Designing a small binder for a ChrR-like cupin protein

How can a small helical protein grip a surface where acidic, basic and greasy side chains lie close together? That is the problem posed by this site on a bacterial ChrR-like cupin domain-containing protein. Every structure and every change in binding described here is computed, not measured.

Target sequence: MSSNVVPEQTQTHHMPEYRRPEDMEWEMGRFKNKTKFLFHTRAERPTEPNAGFLRYEPGAGFRLHKHDFAQVWYVIEGEFNMGGKMYGPGTVVFHPDPHIEEALSTETGGTLFFVQYQGPTTGGRPVYDGRMNIQGEPPAITEQDLEH

Starting binder, 87 residues: SELTEEEREALRQRLVTLIINYLRKEGIDGRSFRPTLAEAFREFSKIDLRQAMIAFYAVLDALGIPSDYQNDIVDIFKNFWKKHGLR

Predicted complex (target, then binder):
Amino acid sequence: MSSNVVPEQTQTHHMPEYRRPEDMEWEMGRFKNKTKFLFHTRAERPTEPNAGFLRYEPGAGFRLHKHDFAQVWYVIEGEFNMGGKMYGPGTVVFHPDPHIEEALSTETGGTLFFVQYQGPTTGGRPVYDGRMNIQGEPPAITEQDLEH
Amino acid sequence: SELTEEEREALRQRLVTLIINYLRKEGIDGRSFRPTLAEAFREFSKIDLRQAMIAFYAVLDALGIPSDYQNDIVDIFKNFWKKHGLR
Repeated sequence: MSSNVVPEQTQTHHMPEYRRPEDMEWEMGRFKNKTKFLFHTRAERPTEPNAGFLRYEPGAGFRLHKHDFAQVWYVIEGEFNMGGKMYGPGTVVFHPDPHIEEALSTETGGTLFFVQYQGPTTGGRPVYDGRMNIQGEPPAITEQDLEH
Repeated sequence: SELTEEEREALRQRLVTLIINYLRKEGIDGRSFRPTLAEAFREFSKIDLRQAMIAFYAVLDALGIPSDYQNDIVDIFKNFWKKHGLR
């Protein structure tokens, strides 16, 4: 039985994809940051990463939280307080899977490059659906919200 | 601090109730978690808030609470703890 691999299903490799950040718009991200997602993880290739930029205005930051995926950051510009210590341009941060993300703040503002990929331990994917896929800072959950 | 131990325990039990209510609204019956959560909160009174938040993620993992809900629960804990001076 001969295989018809020549049509559309013979290819076992992919070509590189290119993005110029200047051709893209900043989008509102979580925690009062802006994002520029150059690449997104895909359901059909779930181990492929998100990659892009996070930009923070002076005075912005986020609280301590947890992720079930892995990521690497590179600080492009600005000074960041991460977990009580100051880090500037050229800093590389590795977040193992799973990780506690330390609280971050910046008086200067700044820009990070990130790569986020499926957690090799948890299998978690860096997708932001539902509750955690909110533009801007999510509203606080109050005692009144939960009284009943 | 200013609170009696009886007042602290009442606040801890109230916090457990709020978390159970959160889980119920998300479709999860968390009533059986009360003893574990209350004991955890008694232990968290002995450490600073940052360490307590980190430890709380481990407790939530052990309870089998899906990761999607853990950040909200830790936020509820943090805000309640600070508001009521549980430290």

Each round alters the running best, which at first is the starting binder.

Q: The binder's Lys25 (helix 1) hydrogen-bonds to the backbone of target Asp145, and its Ile76 (helix 4) rests on target Ile141 and Leu146. How does a variant with phenylalanine in place of both bind in the model?

A: It is predicted to bind more weakly than the running best, and is dropped. No reliable pose emerges. The rings may be too bulky here, but either could be responsible.

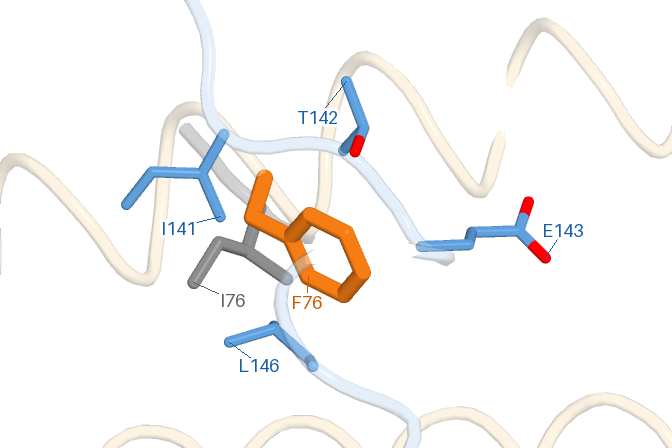
Phenylalanine (orange) in place of Ile76 (gray), with target Ile141, Thr142, Glu143 and Leu146 in blue. The close-ups each come from a single predicted structure, whose polar contacts are dashed; a bond that most other predictions lack is treated as absent in the text.

Q: Binder Glu26 (helix 1) and Arg50 (helix 3) form salt bridges with target Arg131 and Glu102, respectively. Would glutamine in place of Glu26 and asparagine in place of Arg50 give a better predicted binder?

A: No, an equivalent one, so neither is kept. Gln26 has no lasting contact, and Asn50 only grazes target Leu64. Binder Asp75 picks up a salt bridge to Arg131, perhaps offsetting the losses.

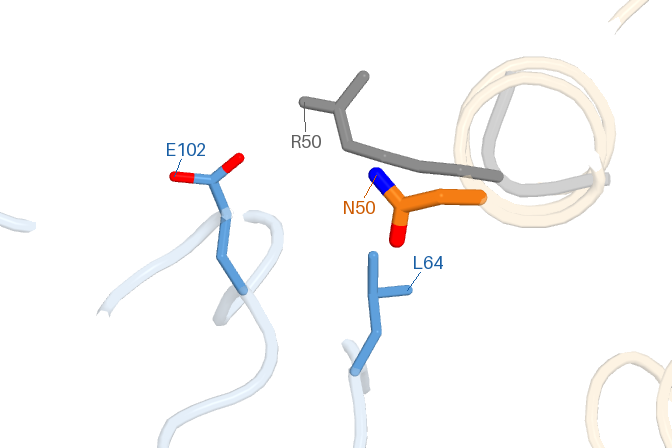
Asparagine in place of Arg50, with target Leu64 and Glu102.

Q: Binder Ser67 (helix 4) hydrogen-bonds to target Asp68. What does isoleucine in place of Ser67 do to computed affinity?

A: Nothing discernible, and the serine stays. Ile67 lies against target Lys66, His67 and Asp68, but binder Arg24 and Gln70 lose their hydrogen bonds to target His148 and Lys66. Packing gained may balance bonds lost.

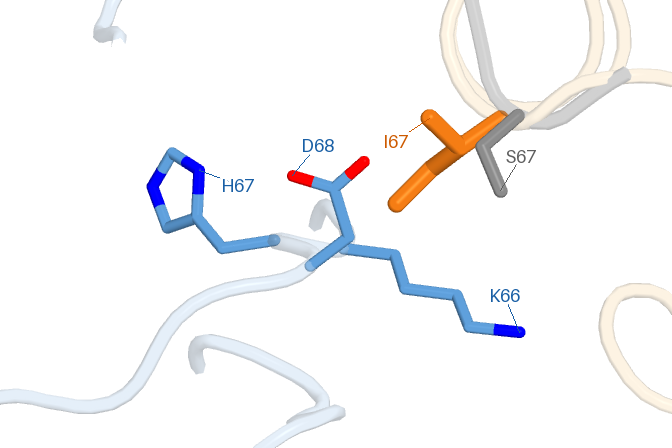
Isoleucine in place of Ser67, with target Lys66, His67 and Asp68.

Q: Binder Asp61 (helix 3) pairs with the charge of target Lys66, while Asn71 (helix 4) bonds to that lysine's backbone and touches target His65. Going by the model, would I regret glutamine in place of Asp61 and aspartate in place of Asn71?

A: Probably; predicted binding gets far worse, and both are discarded. The model finds no trustworthy pose. Glutamine lacks the negative charge and aspartate cannot donate a side-chain hydrogen bond, so both holds on Lys66 may fail together.

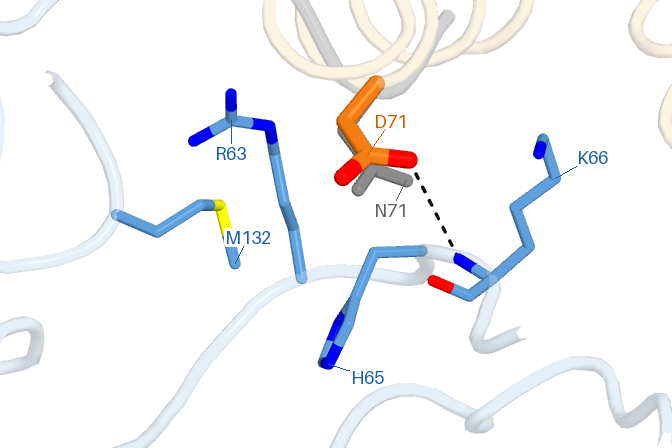
Aspartate in place of Asn71, with target Arg63, His65, Lys66 and Met132.

Q: Binder Lys78 (helix 4) sits near target Arg63, which is also positive. Does glutamate in place of Lys78 tighten or loosen the modelled complex?

A: It tightens the modelled complex, and this design becomes the running best. Glu78 forms a salt bridge with Arg63, and binder Asn79 adds a hydrogen bond to it. Relief of the repulsion is a likely reason.

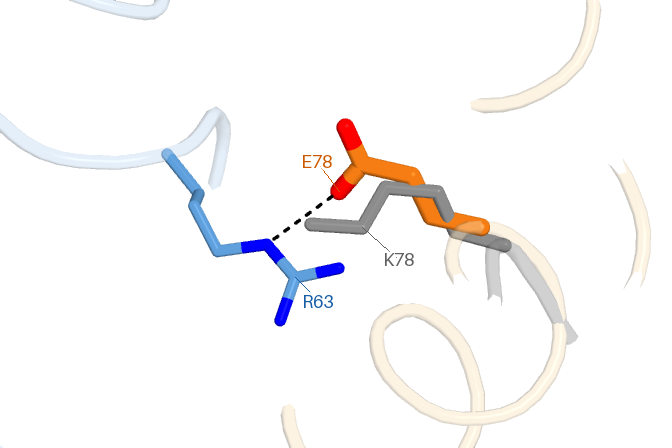
Glutamate in place of Lys78, with target Arg63.

Q: Binder Arg14 (helix 1) forms a salt bridge with target Glu143, and Gln70 (helix 4) hydrogen-bonds to target Lys66. How does predicted binding compare with histidine in place of Arg14 and arginine in place of Gln70?

A: It is weaker, so the running best stands. His14 hydrogen-bonds to target Glu147, and Arg70 finds no steady partner. Binder Asp61 loses its bridge to Lys66, and His84 its bond to Glu143. Weakened pairing at either patch could explain the decline.

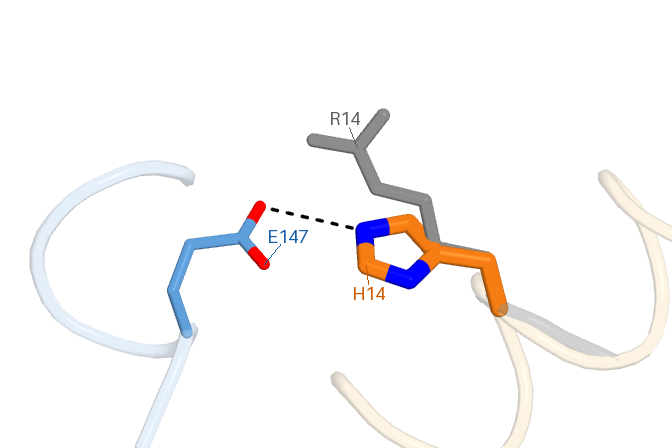
Histidine in place of Arg14, with target Glu147 and the old binder overlaid on the new pose.

Q: Binder Asn21 (helix 1) bonds to the backbone of target Leu146 and touches His148; binder Asp72 (helix 4) pairs with target Arg131 and touches Ile141. Would glutamine in place of Asn21 and serine in place of Asp72 give a better predicted binder?

A: No, a comparable one, which is set aside. Gln21 leans on Leu146, Ser72 makes no steady contact, and binder Tyr22, Lys25 and Ile76 come off Leu146. The contacts do not explain why this costs so little.

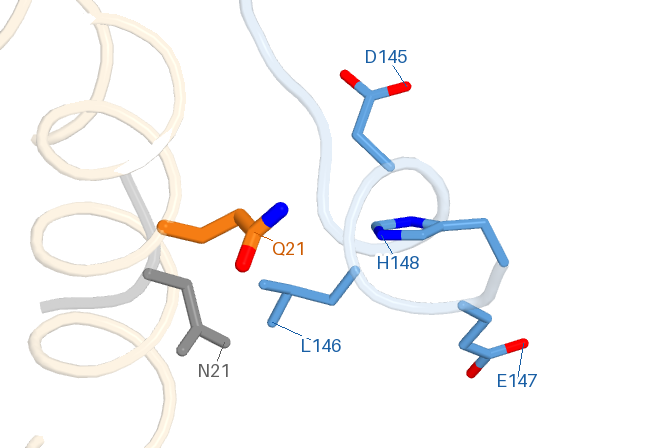
Glutamine in place of Asn21, with target Asp145, Leu146, Glu147 and His148.

Q: Binder Met53 (helix 3) rests on target Leu64, and Ser67 bonds to target Asp68. How do glutamine in place of Met53 and isoleucine in place of Ser67 affect computed affinity?

A: Computed affinity increases, and both join the running best. Gln53 still touches Leu64, and Ile67 covers target Lys66, His67 and Asp68, while binder Gln70 lets go of Lys66. Ile67 alone was neutral before Glu78 arrived, so the gain may come from Gln53 or from the combination.

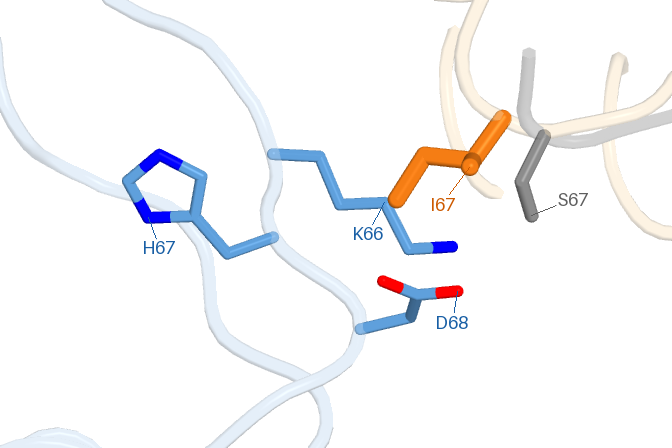
Isoleucine in place of Ser67, with target Lys66, His67 and Asp68.

Q: Binder Asp61 pairs with target Lys66, and Asp72 meets target Arg131 and Ile141. Would I regret glutamate in place of Asp61 and serine in place of Asp72, as modelled?

A: Not really; predicted binding is unchanged, and neither is adopted. Glu61 keeps the salt bridge, Ser72 just brushes Ile141, and binder Gln70 regains its bond to Lys66. Either acid appears to serve at position 61.

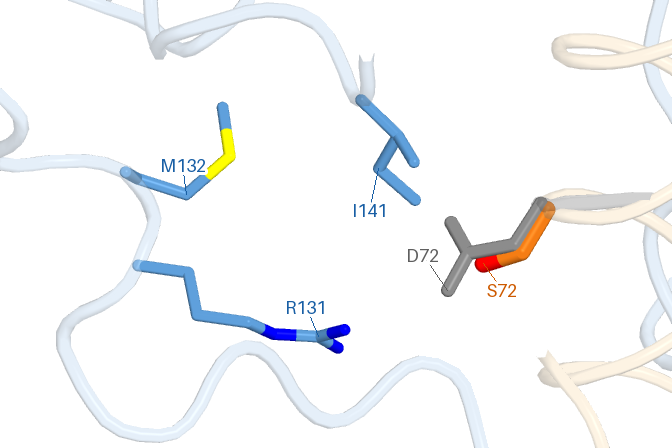
Serine in place of Asp72, with target Arg131, Met132 and Ile141.

Q: In helix 4, binder Lys83 forms a salt bridge and His84 a hydrogen bond with target Glu143. Do arginine in place of Lys83 and asparagine in place of His84 tighten or loosen the modelled complex?

A: Neither, and the originals remain. Both new side chains make only glancing contact with Glu143, suggesting that these two bonds contribute little.

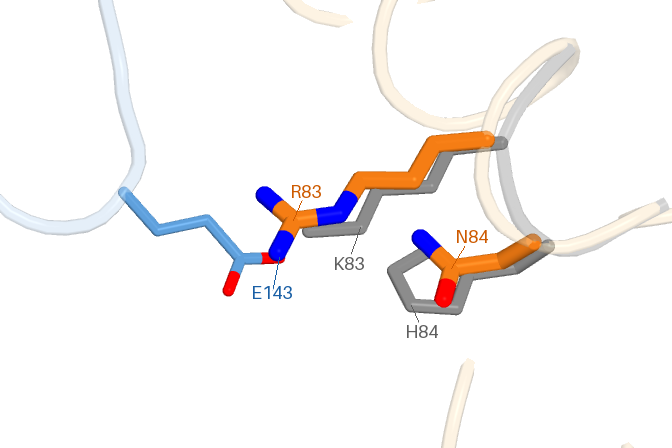
Arginine in place of Lys83 and asparagine in place of His84, with target Glu143.

Q: Binder Gln53 touches target Leu64, and Glu78 pairs with target Arg63. How does the model rate binding with glutamate in place of Gln53 and glutamine in place of Glu78?

A: It is predicted to match the running best, which stays. Glu53 still touches Leu64. Gln78 hydrogen-bonds to Arg63 and the Leu64 backbone, and binder Lys82 is no longer close to Arg63. Avoiding a positive charge at 78 may matter more than having a salt bridge.

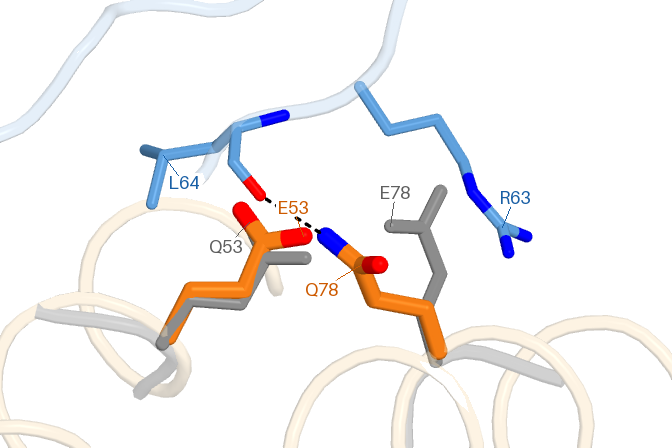
Glutamate in place of Gln53 and glutamine in place of Glu78, with target Arg63 and Leu64.

Q: Binder Ile54 (helix 3) lies against target Ile100, and Lys82 (helix 4) sits near target Arg63. Would valine in place of Ile54 and arginine in place of Lys82 give a better predicted binder?

A: No, an equivalent one, and it is not kept. The shorter Val54 scarcely reaches Ile100, apparently at little cost, while Arg82 leaves the like charges side by side.

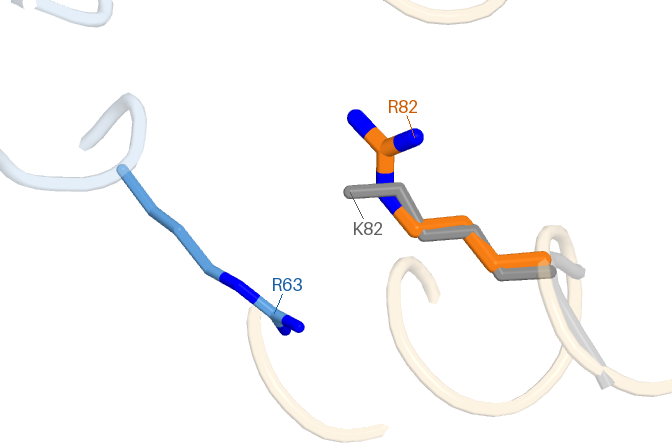
Arginine in place of Lys82, with target Arg63.

Q: Binder Leu18 (helix 1) nestles against target Glu143 and Leu146, and Asn71 bonds to the backbone of target Lys66. How do phenylalanine in place of Leu18 and glutamine in place of Asn71 affect computed affinity?

A: Computed affinity falls sharply, and both are rejected. Phe18 touches target Asp145 and Leu146, while Gln71 meets target His65 without the backbone bond. Binder Tyr22 and Lys25 leave Leu146, and Ile67 leaves target His67. Either larger side chain may disturb the fit, though this second steep loss involving Asn71 points toward that position.

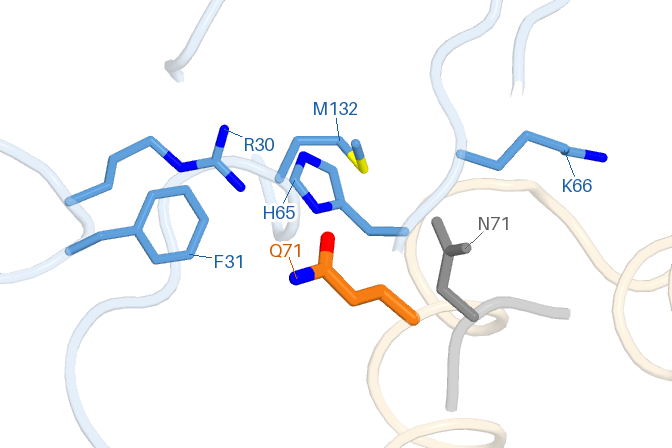
Glutamine in place of Asn71, with target Arg30, Phe31, His65, Lys66 and Met132.

Q: Binder Leu18 contacts target Glu143 and Leu146. Would I regret isoleucine in place of Leu18, as modelled?

A: Not really; predicted binding holds level, and leucine stays. Ile18 keeps only the Leu146 contact, and binder Asp68 now touches target Arg131. A similarly sized greasy side chain seems sufficient.

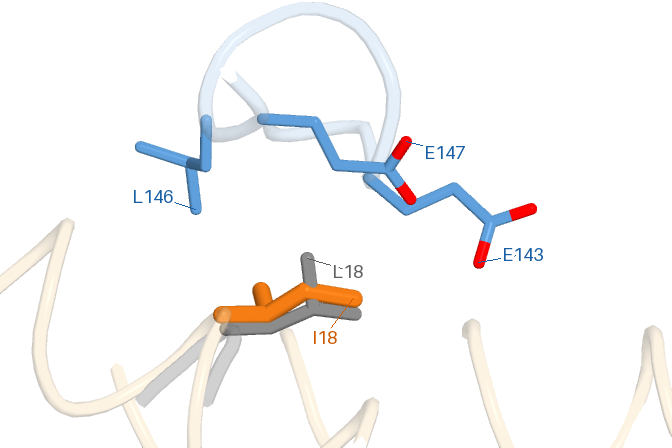
Isoleucine in place of Leu18, with target Glu143, Leu146 and Glu147.

Q: Binder Arg50 pairs with target Glu102, and Ile67 covers target Lys66, His67 and Asp68. Do glutamine in place of Arg50 and aspartate in place of Ile67 tighten or loosen the modelled complex?

A: They loosen the modelled complex greatly, and are discarded. Gln50 touches target Leu64. Asp67 bridges to Lys66 but sits near the negative target Asp68, and new contacts from binder Gln70 and Asn71 do not make up the loss. Since an earlier variant tolerated losing Arg50, repulsion and lost packing at 67 are the likelier cause.

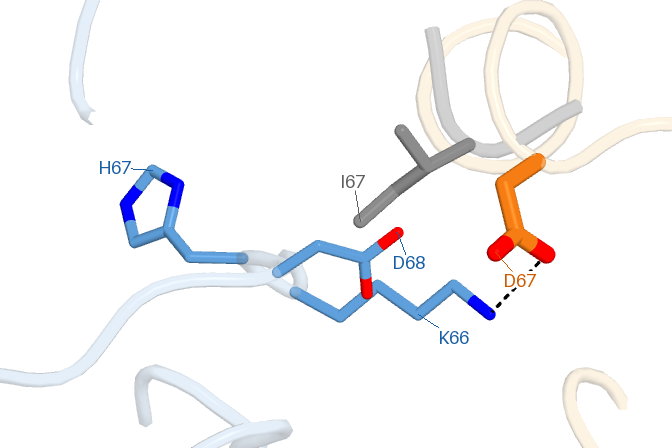
Aspartate in place of Ile67, with target Lys66, His67 and Asp68.

Q: Binder Ile47 (in a loop) and Ala62 (helix 3) have no steady contact with the target. How does predicted binding compare with leucine in place of Ile47 and arginine in place of Ala62?

A: It is tighter, and both enter the running best. Neither new residue makes steady contact with the target, so the contacts do not explain the gain.

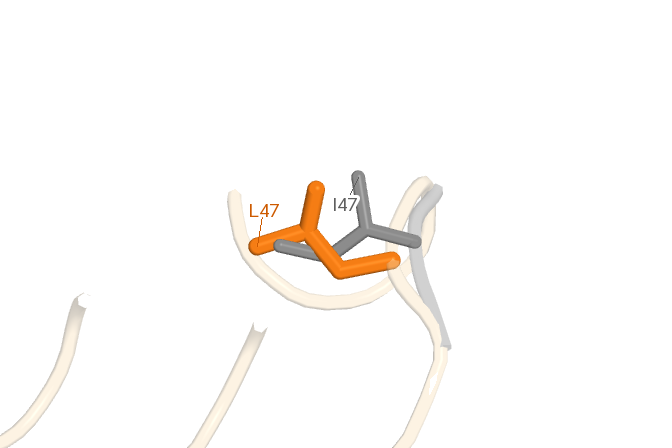
Leucine in place of Ile47, with no target residue near enough to be drawn.

That design is the best overall. It carries Leu47, Gln53, Arg62, Ile67 and Glu78, has a confidently modelled interface, and is predicted to bind far better than the starting binder.

Final sequence: SELTEEEREALRQRLVTLIINYLRKEGIDGRSFRPTLAEAFREFSKLDLRQAQIAFYAVLDRLGIPIDYQNDIVDIFENFWKKHGLR

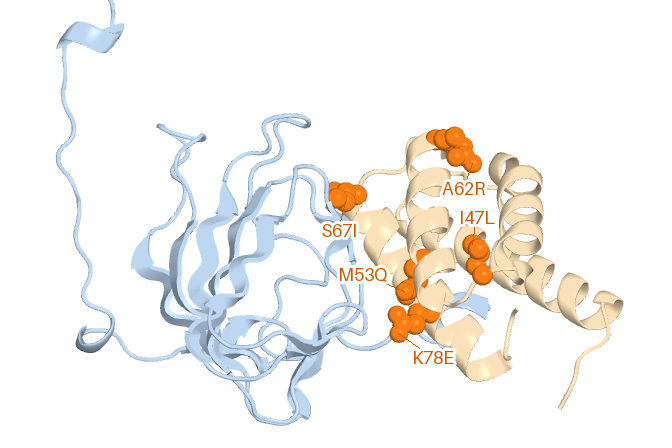
The whole final complex, target pale blue and binder pale orange, with side chains that differ from the start as orange spheres.

Around target Lys66, the predictions favor an acid at binder position 61, asparagine at 71 to bond with the backbone, and isoleucine or serine at 67 rather than an acid beside target Asp68. Facing target Arg63, they favor glutamate or glutamine at 78 over lysine. Binder Tyr57, never varied, spans target Leu64, His65, Lys66 and Ile100, and glutamine or glutamate suits position 53 nearby.

Around target Leu146, they favor moderately sized greasy side chains at binder positions 18 and 76, with Lys25 retained and Arg14 facing target Glu143 and Glu147. Binder positions 26, 50, 72, 83 and 84 appear more forgiving. Phenylalanine at 18, 25 or 76, arginine at 70 and any replacement of Asn71 look best avoided, although each was tried only alongside another substitution.